# Swapping side chains on a nanobody against a CmcI family methyltransferase

The target, a CmcI family methyltransferase sequence from Pseudomonadota: KPDLIIETGIAHGGSVIMNASLLALLDYCDAQSEGGLLDPSKPKRRVVAVDIDIRSHNRDAIVAHPLAGRIQMIQGSSIDPEVVKQVKTA

The starting binder, a 120-residue nanobody: EVQLVESGGGLVQAGGSLRLSCAASGFISSFSIDTWYRQAPGKEREWVAAILGGILTKYADSVKGRFTISRDNSKNTVYLQMNSLKPEDTAVYYCNVFQFLPGGRAGNYWGQGTQVTVSS

In silico complex, binder last:
């Protein structure tokens, strides 16, 4: 099962939030199967989103979302070697 | 403090339907994971269906296509519509609500359960 989703383009954050929601539900179900409880501060499954232009109001909305802890935003071109390096180490 | 009260259980013949309700008293944010579990006599409690944010659903394989989970935010209530019931669905059904709180904290609440008995 994937532990990481990589997206390009953030826009208003709809796709990023939907994917983060799916990952949170999967982590919840896994934790319950193991007799434990999801720890929102320690996400196992994460979303890495790359966007060349992350507008501040969209960034602020994502940061304020309850699932922000499982979302990493990287500003830059998806073909930039430094951005690719950041994604690989995420 | 949040308290959950399940209702809607009862005795029903195989092939029948029931709708369970889980009403919450107290504040639950619109962004929570609401889950139904069940426990048959002599068995471990098992996960049945979950809904996140009132929209994103996931079901155990044994109930897919027969059960539907939903949430009515205006009534602060989670539902489990159970169709095409089988004797093996006989169990006490429990409601769980897990809500995300600021600072990476969580609220986790359980109901007391409602009995569902499916006769052949």
């Amino acid at each position: 099962k994937p532990d990481l989703i990589i997206e390009t383009g953030i826009a208003h954050g709809g796709s990023v939030i939907m994917n983060a929601s799916l990952l949170a539900l999967l982590d919840y179900c896994d934790a319950q199967s193991e007799g434990g409880l999801l720890d929102p501060s320690k996400p196992k499954r994460r979303v890495v989103a790359v966007d060349i232009d992350i507008r501040s109001h969209n960034r602020d909305a994502i940061v304020a979302h309850p699932l922000a802890g499982r979302i990493q935003m990287i500003q830059g071109s998806s073909i930039d070697p430094e951005v690719v390096k950041q994604v690989k180490t995420a | 403090e949040v308290q959950l009260v399940e209702s809607g259980g009862g005795l029903v013949q195989a092939g029948g339907s029931l709708r369970l309700s889980c009403a919450a008293s107290g504040f639950i944010s619109s962004f929570s994971i609401d889950t139904w579990y069940r426990q048959a006599p002599g068995k471990e409690r098992e996960w049945v269906a979950a809904i996140l944010g009132g929209i994103l659903t996931k079901y155990a394989d044994s109930v897919k296509g027969r059960f539907t989970i939903s949430r009515d935010n205006s009534k602060n209530t989670v539902y489990l519509q159970m169709n095409s019931l089988k004797p093996e669905d006989t169990a006490v059904y429990y409601c769980n609500v897990f809500q995300f709180l600021p600072g990476g904290r969580a609220g986790n609440y359980w109901g007391q359960g409602t009995q569902v008995t499916v006769s052949s």

The target site combines a helical stretch from Met18 to Ser33, a loop from Leu37 to Ser41, and a patch at His65, Pro66 and Leu67. The nanobody's binding loops divide this surface: CDR2 lies along the helix, CDR3 covers the loop, and CDR1 reaches both the patch and the helix's Tyr28. Numbering is sequential along each chain, with no antibody scheme.

All structures and binding outcomes here are computational estimates, and none has been measured. Each variant makes swaps in the baseline, the best binder so far, and they carry forward only if it improves on that design.

## 1. L52T, L56T and R105K

Q: What happens to affinity when L52T, L56T and R105K are introduced?

A: Predicted affinity falls sharply. Both binder leucines originally rest against target Ser21 and Leu25, while binder Arg105 only grazes target Pro40. The variant has no reliable pose. Small, polar threonines plausibly cover the greasy helix poorly, though the swaps aren't separated here.

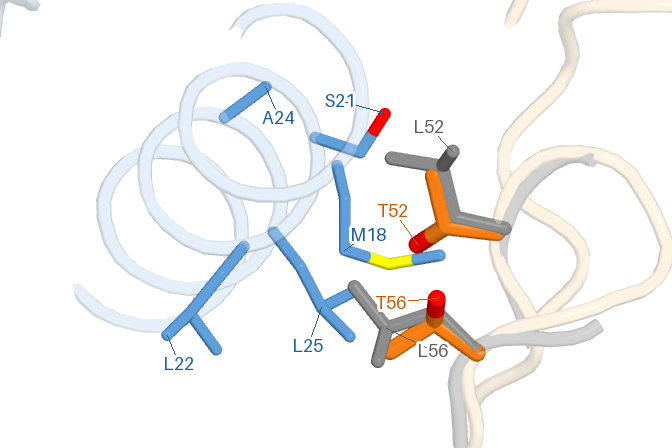
L52T and L56T overlaid on the earlier pose, with old side chains gray, new ones orange, and target residues, including Ser21, Leu22 and Leu25, blue. The close-ups each come from a single predicted structure, whose polar contacts are dashed; the text follows the consensus of the predictions, so the two can differ.

## 2. T35L

Q: True or false: with T35L, the nanobody no longer binds as well as the baseline.

A: True, it is predicted to bind far less well. Binder Thr35 both touches and hydrogen-bonds to target Tyr28. Leucine removes the hydroxyl and adds bulk, either of which could explain why no convincing complex emerges.

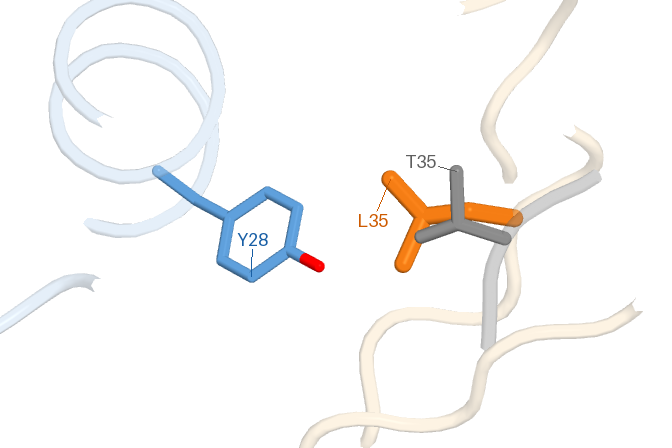
T35L beside target Tyr28.

## 3. L56I, F100M and G104P

Q: Are L56I, F100M and G104P likely to strengthen binding?

A: No, they are predicted to weaken it greatly. In the baseline, binder Leu56 meets the helix, Phe100 sits against target Leu38, Pro40 and Leu67, and binder Gly104 skims the target loop. The variant cannot be placed reliably. Altered branching, a lost ring or a stiffer CDR3 could each contribute.

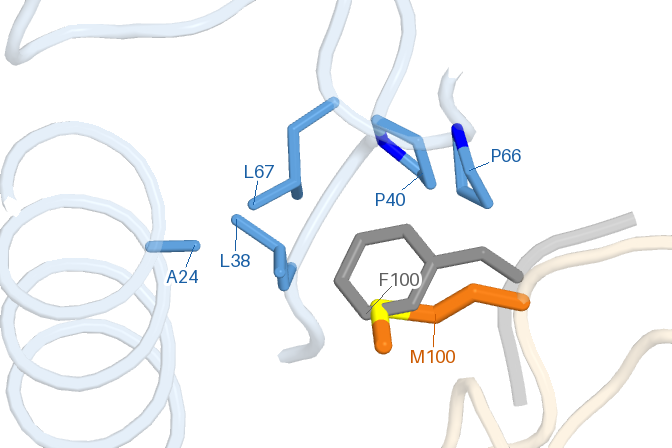
F100M overlaid on the earlier pose, near target Leu38, Pro40 and Leu67.

## 4. F31Y and L56V

Q: A basic question: what do F31Y and L56V do to affinity?

A: They leave predicted affinity about where it was. Binder Tyr31 keeps target His65 and Leu67 but trades Pro66 for Ile17. Binder Val56 keeps target Ser21 and Leu22 but trades Leu25 for Met18. Nonpolar contact seems to be redistributed, and the starting design remains the baseline.

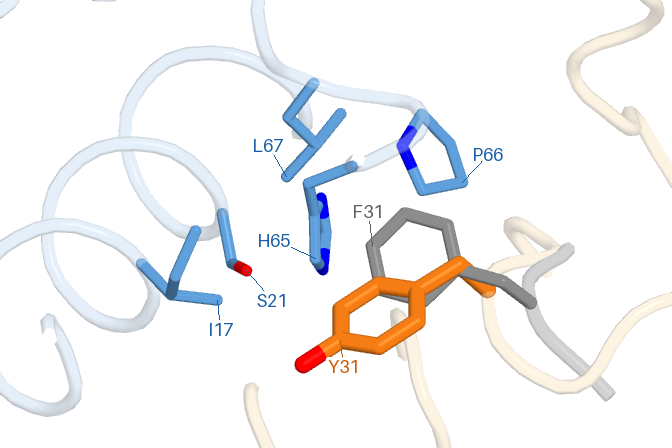
F31Y among target Ile17, His65, Pro66 and Leu67.

## 5. I33P, L52F and F100Y

Q: If we make I33P, L52F and F100Y, do we lose affinity?

A: Yes, computed affinity drops steeply. The original residues touch target Tyr28, Leu25 and Pro40 respectively, among others, but the variant finds no dependable pose. Proline may distort CDR1, or the larger side chains may crowd the interface.

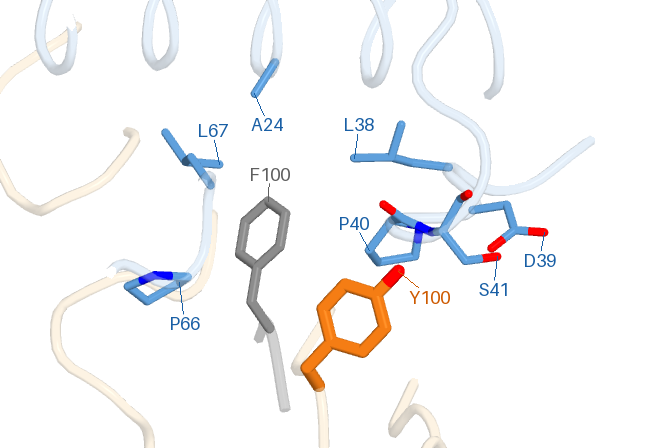
F100Y overlaid on the earlier pose, near target Leu38, Pro40 and Leu67.

## 6. S32K

Q: True or false: the S32K variant would outperform the baseline.

A: True, it is predicted to bind better and becomes the baseline. Neither serine nor lysine here holds a steady target contact, so the effect appears indirect. Binder Phe31 gains target Ile17, while binder Trp47 gains contact with target Gln32 and a hydrogen bond to Ser33.

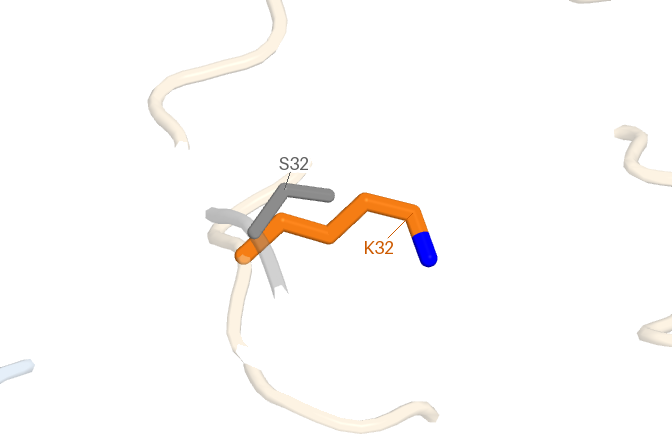
S32K, with no target residue close enough to draw.

## 7. F31M, K32P and D34E

Q: How does affinity respond to F31M, K32P and D34E?

A: Modelled affinity falls a long way. Binder Phe31 touches target Ile17, His65, Pro66 and Leu67, whereas methionine keeps only His65. Binder positions 32 and 34 make no steady contact before or after, though they might reshape CDR1. Binder Lys58 also ends up near target Lys1, a potentially repulsive pairing.

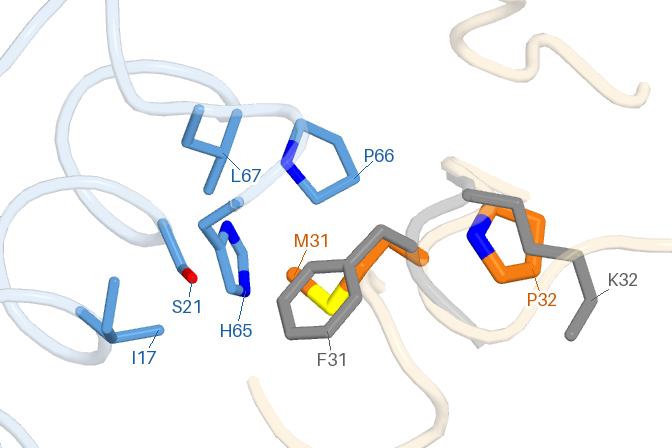
F31M and K32P, with target Ile17, His65, Pro66 and Leu67.

## 8. F31I, L52E and G104N

Q: True or false: with F31I, L52E and G104N, binding falls short of the baseline.

A: True, predicted binding is far weaker. Binder Ile31 holds the His65 patch but loses target Ile17, and binder Asn104 settles against target Ser41. At binder position 52, glutamate keeps target Ser21 but loses Leu25. A charge beside that hydrophobic surface is a plausible cost.

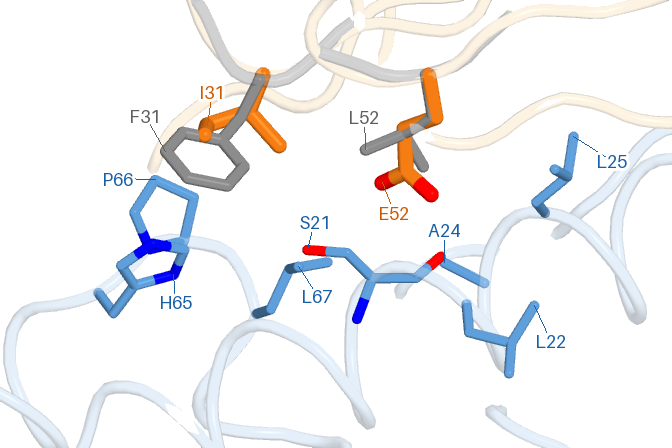
F31I and L52E, with target Ser21, Leu25, His65 and Leu67.

## 9. G104N

Q: Is G104N alone likely to strengthen binding?

A: No, it is predicted to be roughly neutral, so the baseline stays. Asparagine rests on target Pro40 and Ser41, which glycine only brushes. However, binder Phe98 and Phe100 both lose that proline, so the changes may cancel.

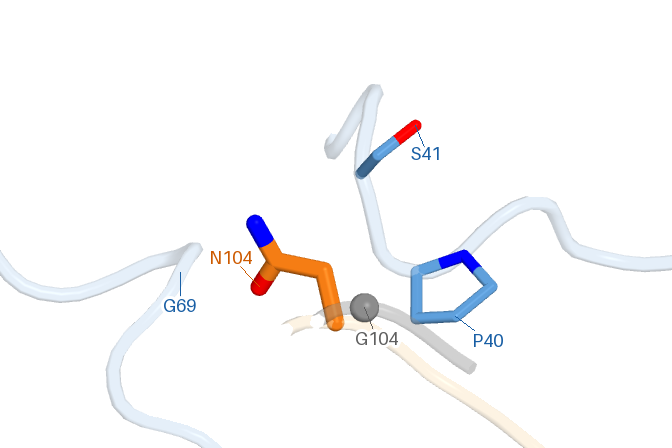
G104N beside target Pro40 and Ser41.

## 10. F31I and G104N

Q: What do F31I and G104N together do to affinity?

A: They raise predicted affinity, and both join S32K in the baseline. Binder Ile31 keeps target His65, Pro66 and Leu67 while dropping Ile17. Binder Asn104 again takes over target Pro40, and binder Pro102 gains target Pro66.

Since G104N alone is neutral, F31I appears to make the difference in this pairing, perhaps through a better fit. Variant 8 differs from this one only by L52E, which ties its large loss to the glutamate.

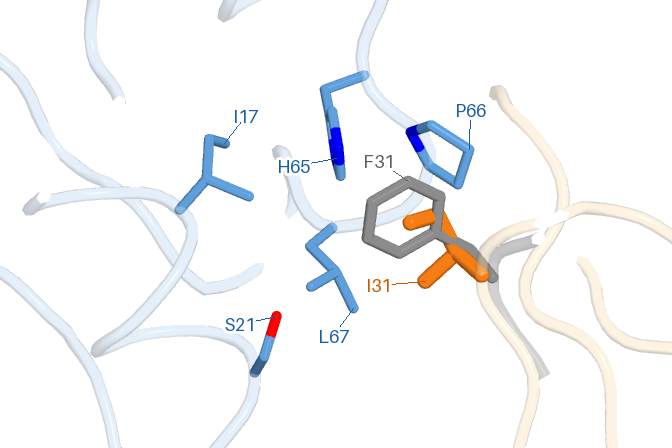
F31I near target His65, Pro66 and Leu67.

## 11. L56F, F98L and L101F

Q: Do L56F, F98L and L101F cost us affinity?

A: Yes, predicted affinity falls heavily, with no trustworthy pose. Beforehand, binder Leu56 fits against target Met18, Ser21 and Leu22, binder Phe98 bridges target Tyr28, Leu37 and Leu38, and binder Leu101 grazes target Pro66. All the replacements are hydrophobic, which suggests that shape matters too.

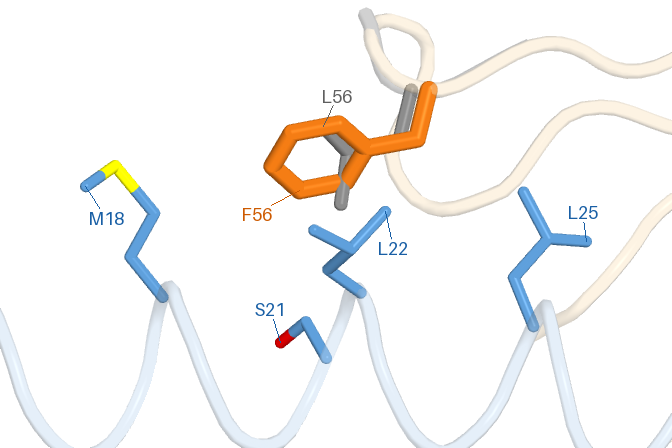
L56F beside target Met18, Ser21, Leu22 and Leu25.

## 12. I55W, R105W and N108M

Q: True or false: a variant with I55W, R105W and N108M would beat the baseline.

A: False, it is expected to underperform badly. Binder Ile55 and Arg105 lightly touch target Met18 and Pro40 respectively, and binder Asn108 leans on target Leu37. Two tryptophans may overfill the rim, but without a credible pose the cause is unclear.

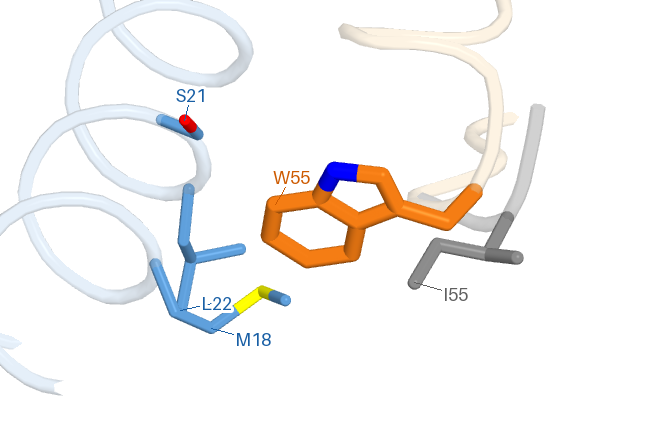
I55W overlaid on the earlier pose, near target Met18, Ser21 and Leu22.

## 13. I33M and L56T

Q: What happens to affinity with I33M and L56T?

A: Computed affinity falls sharply, and the nanobody docks differently. Binder position 33 leaves target Leu25 and Tyr28 for Val50, Asp51, Ile52 and Gly76, while binder position 56 loses its hold on the helix. The new contacts probably reflect a disrupted original fit.

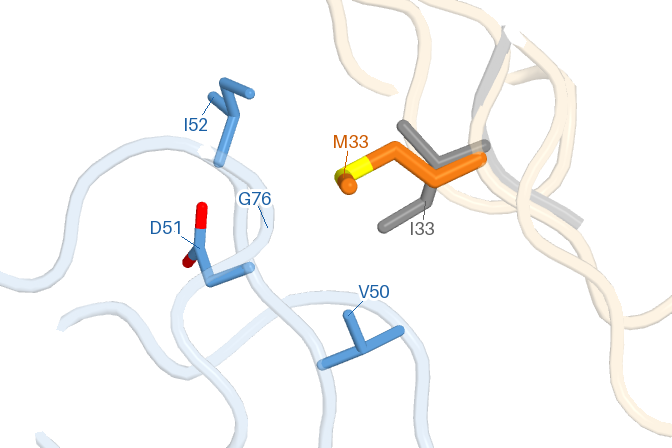
I33M near target Val50, Asp51, Ile52 and Gly76, with the old binder overlaid on the new pose.

## 14. L56T

Q: True or false: with L56T alone, the nanobody no longer matches the baseline.

A: True, predicted binding is much weaker. Leucine covers target Met18, Ser21 and Leu22, while threonine yields no reliable pose. Similarly sized valine is tolerated in variant 4, albeit in another background, so polarity is the likelier problem. This swap may also account for variants 1 and 13.

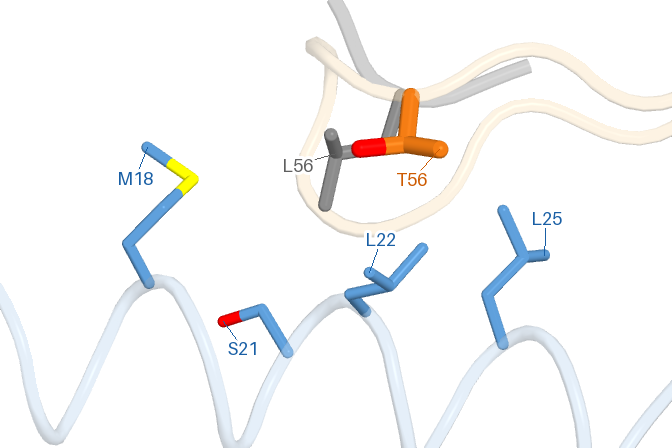
L56T overlaid on the earlier pose, near target Met18, Ser21 and Leu22.

## 15. T57V and N108I

Q: Are T57V and N108I likely to tighten binding?

A: No, they are predicted to weaken it. Binder position 57 still grazes target Leu25, and position 108 still meets target Leu37. Binder Asn104 loses target Pro40, but the contacts otherwise explain little.

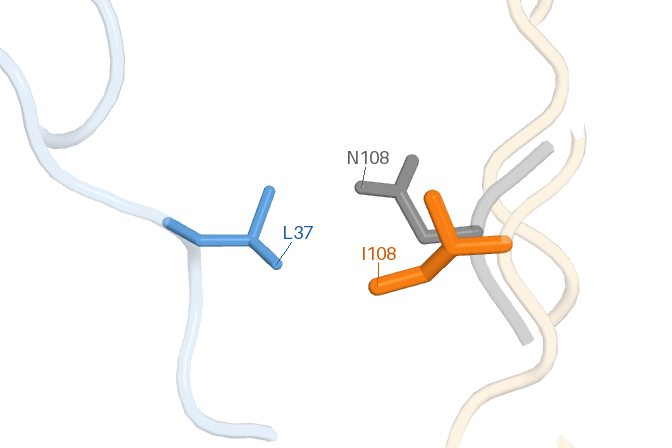
N108I beside target Leu37.

## 16. K58W

Q: Put simply, what does K58W do to affinity?

A: It greatly reduces modelled affinity. Binder Lys58 lies along target Leu26 and Cys29, whereas tryptophan touches only Leu25. Binder Thr35 also loses its packing against target Tyr28, and binder Trp47 loses target Gln32 and Ser33. The rigid ring may disturb neighbors that a flexible chain accommodates.

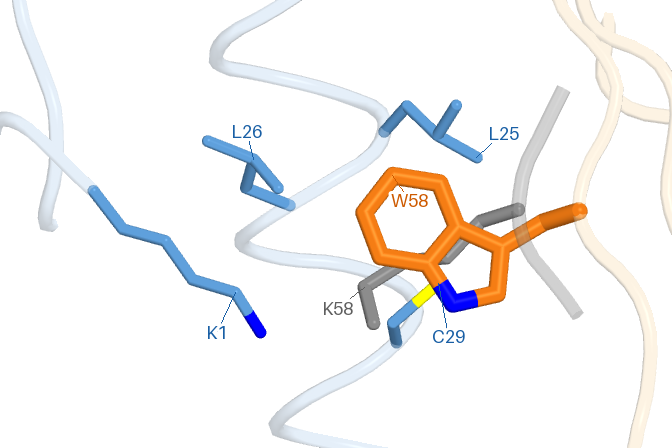
K58W near target Leu25, Leu26 and Cys29.

## 17. D34N, Q99E and N104G

Q: If we make D34N, Q99E and N104G, do we lose affinity?

A: No, we gain predicted affinity, and this becomes the baseline. With glycine restored at binder position 104, Phe98 and Phe100 regain target Pro40, although binder Pro102 loses target Pro66. Binder positions 34 and 99 have no steady target contact before or after. Their charge changes might act indirectly, and no single swap can take the credit.

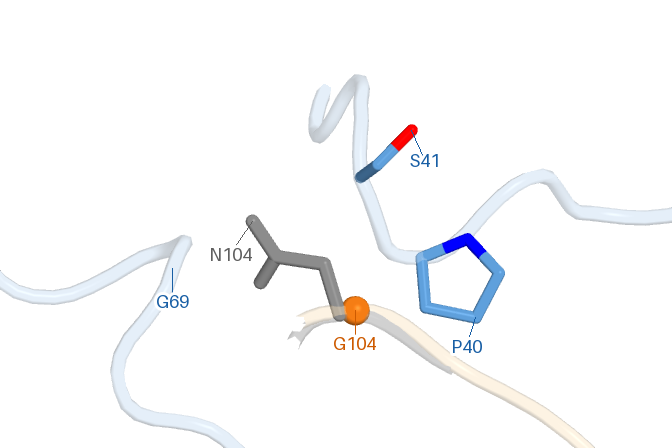
N104G beside target Pro40 and Ser41.

## 18. I33L and N96E

Q: True or false: a variant with I33L and N96E would outperform the baseline.

A: False, it is predicted to do far worse. Binder Ile33 sits against target Leu25 and Tyr28, and binder Asn96 hydrogen-bonds to that tyrosine. The variant has no convincing pose, possibly because new branching or a longer, charged side chain upsets this pocket.

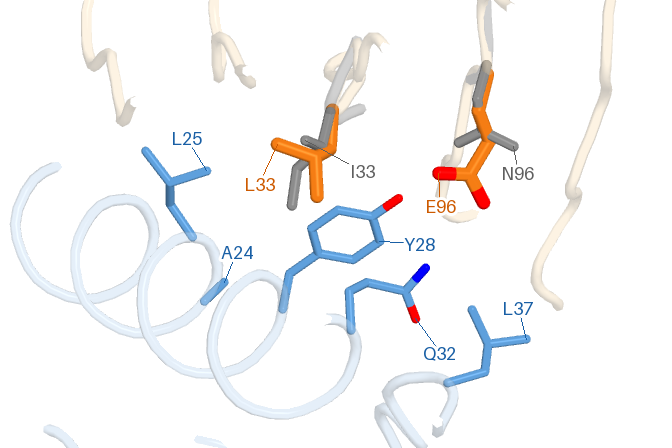
I33L and N96E overlaid on the earlier pose, around target Leu25, Tyr28 and Gln32.

## What this target wants

The best design overall is variant 17: EVQLVESGGGLVQAGGSLRLSCAASGFISSIKINTWYRQAPGKEREWVAAILGGILTKYADSVKGRFTISRDNSKNTVYLQMNSLKPEDTAVYYCNVFEFLPGGRAGNYWGQGTQVTVSS

It carries F31I, S32K, D34N and Q99E and is predicted to bind far better than the start, with moderate confidence in the modelled interface.

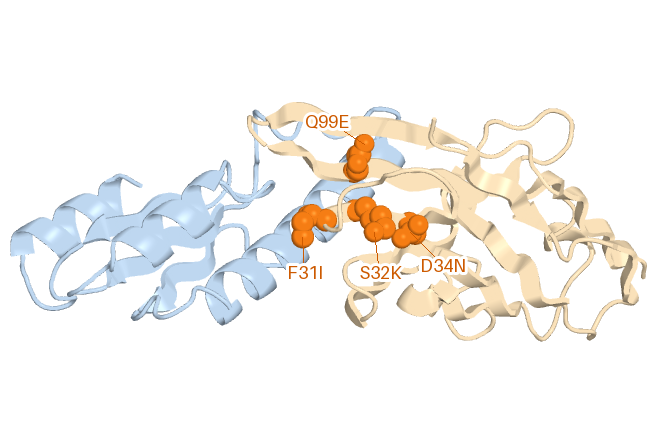
The final complex, with the target pale blue, the binder pale orange, and side chains that differ from the start as orange spheres.

The predictions favor a snug pocket for target Tyr28, with binder Ile33 and Phe98 as nonpolar walls and Thr35, Tyr37 and Asn96 as neutral hydrogen-bond partners. Along the helix, they favor medium-sized aliphatic side chains at binder positions 52 and 56, flexible lysine at 58, and Trp47 left in reach of target Gln32 and Ser33.

The best design also keeps aromatic rings at binder positions 98 and 100 over target Leu38 and Pro40, and compact, hydrophobic isoleucine at binder position 31 against the His65 patch. Lysine at binder position 32 helps predicted binding without a steady contact of its own.

The clearest things to avoid, according to the predictions, are glutamate at binder position 52, threonine at 56, leucine at 35 and tryptophan at 58. Swaps at 33, 96, 98 and 100 fare poorly too, but appear only in combinations, so that evidence is weaker. Overall, the predictions favor preserving the central contacts and adjusting the residues around them.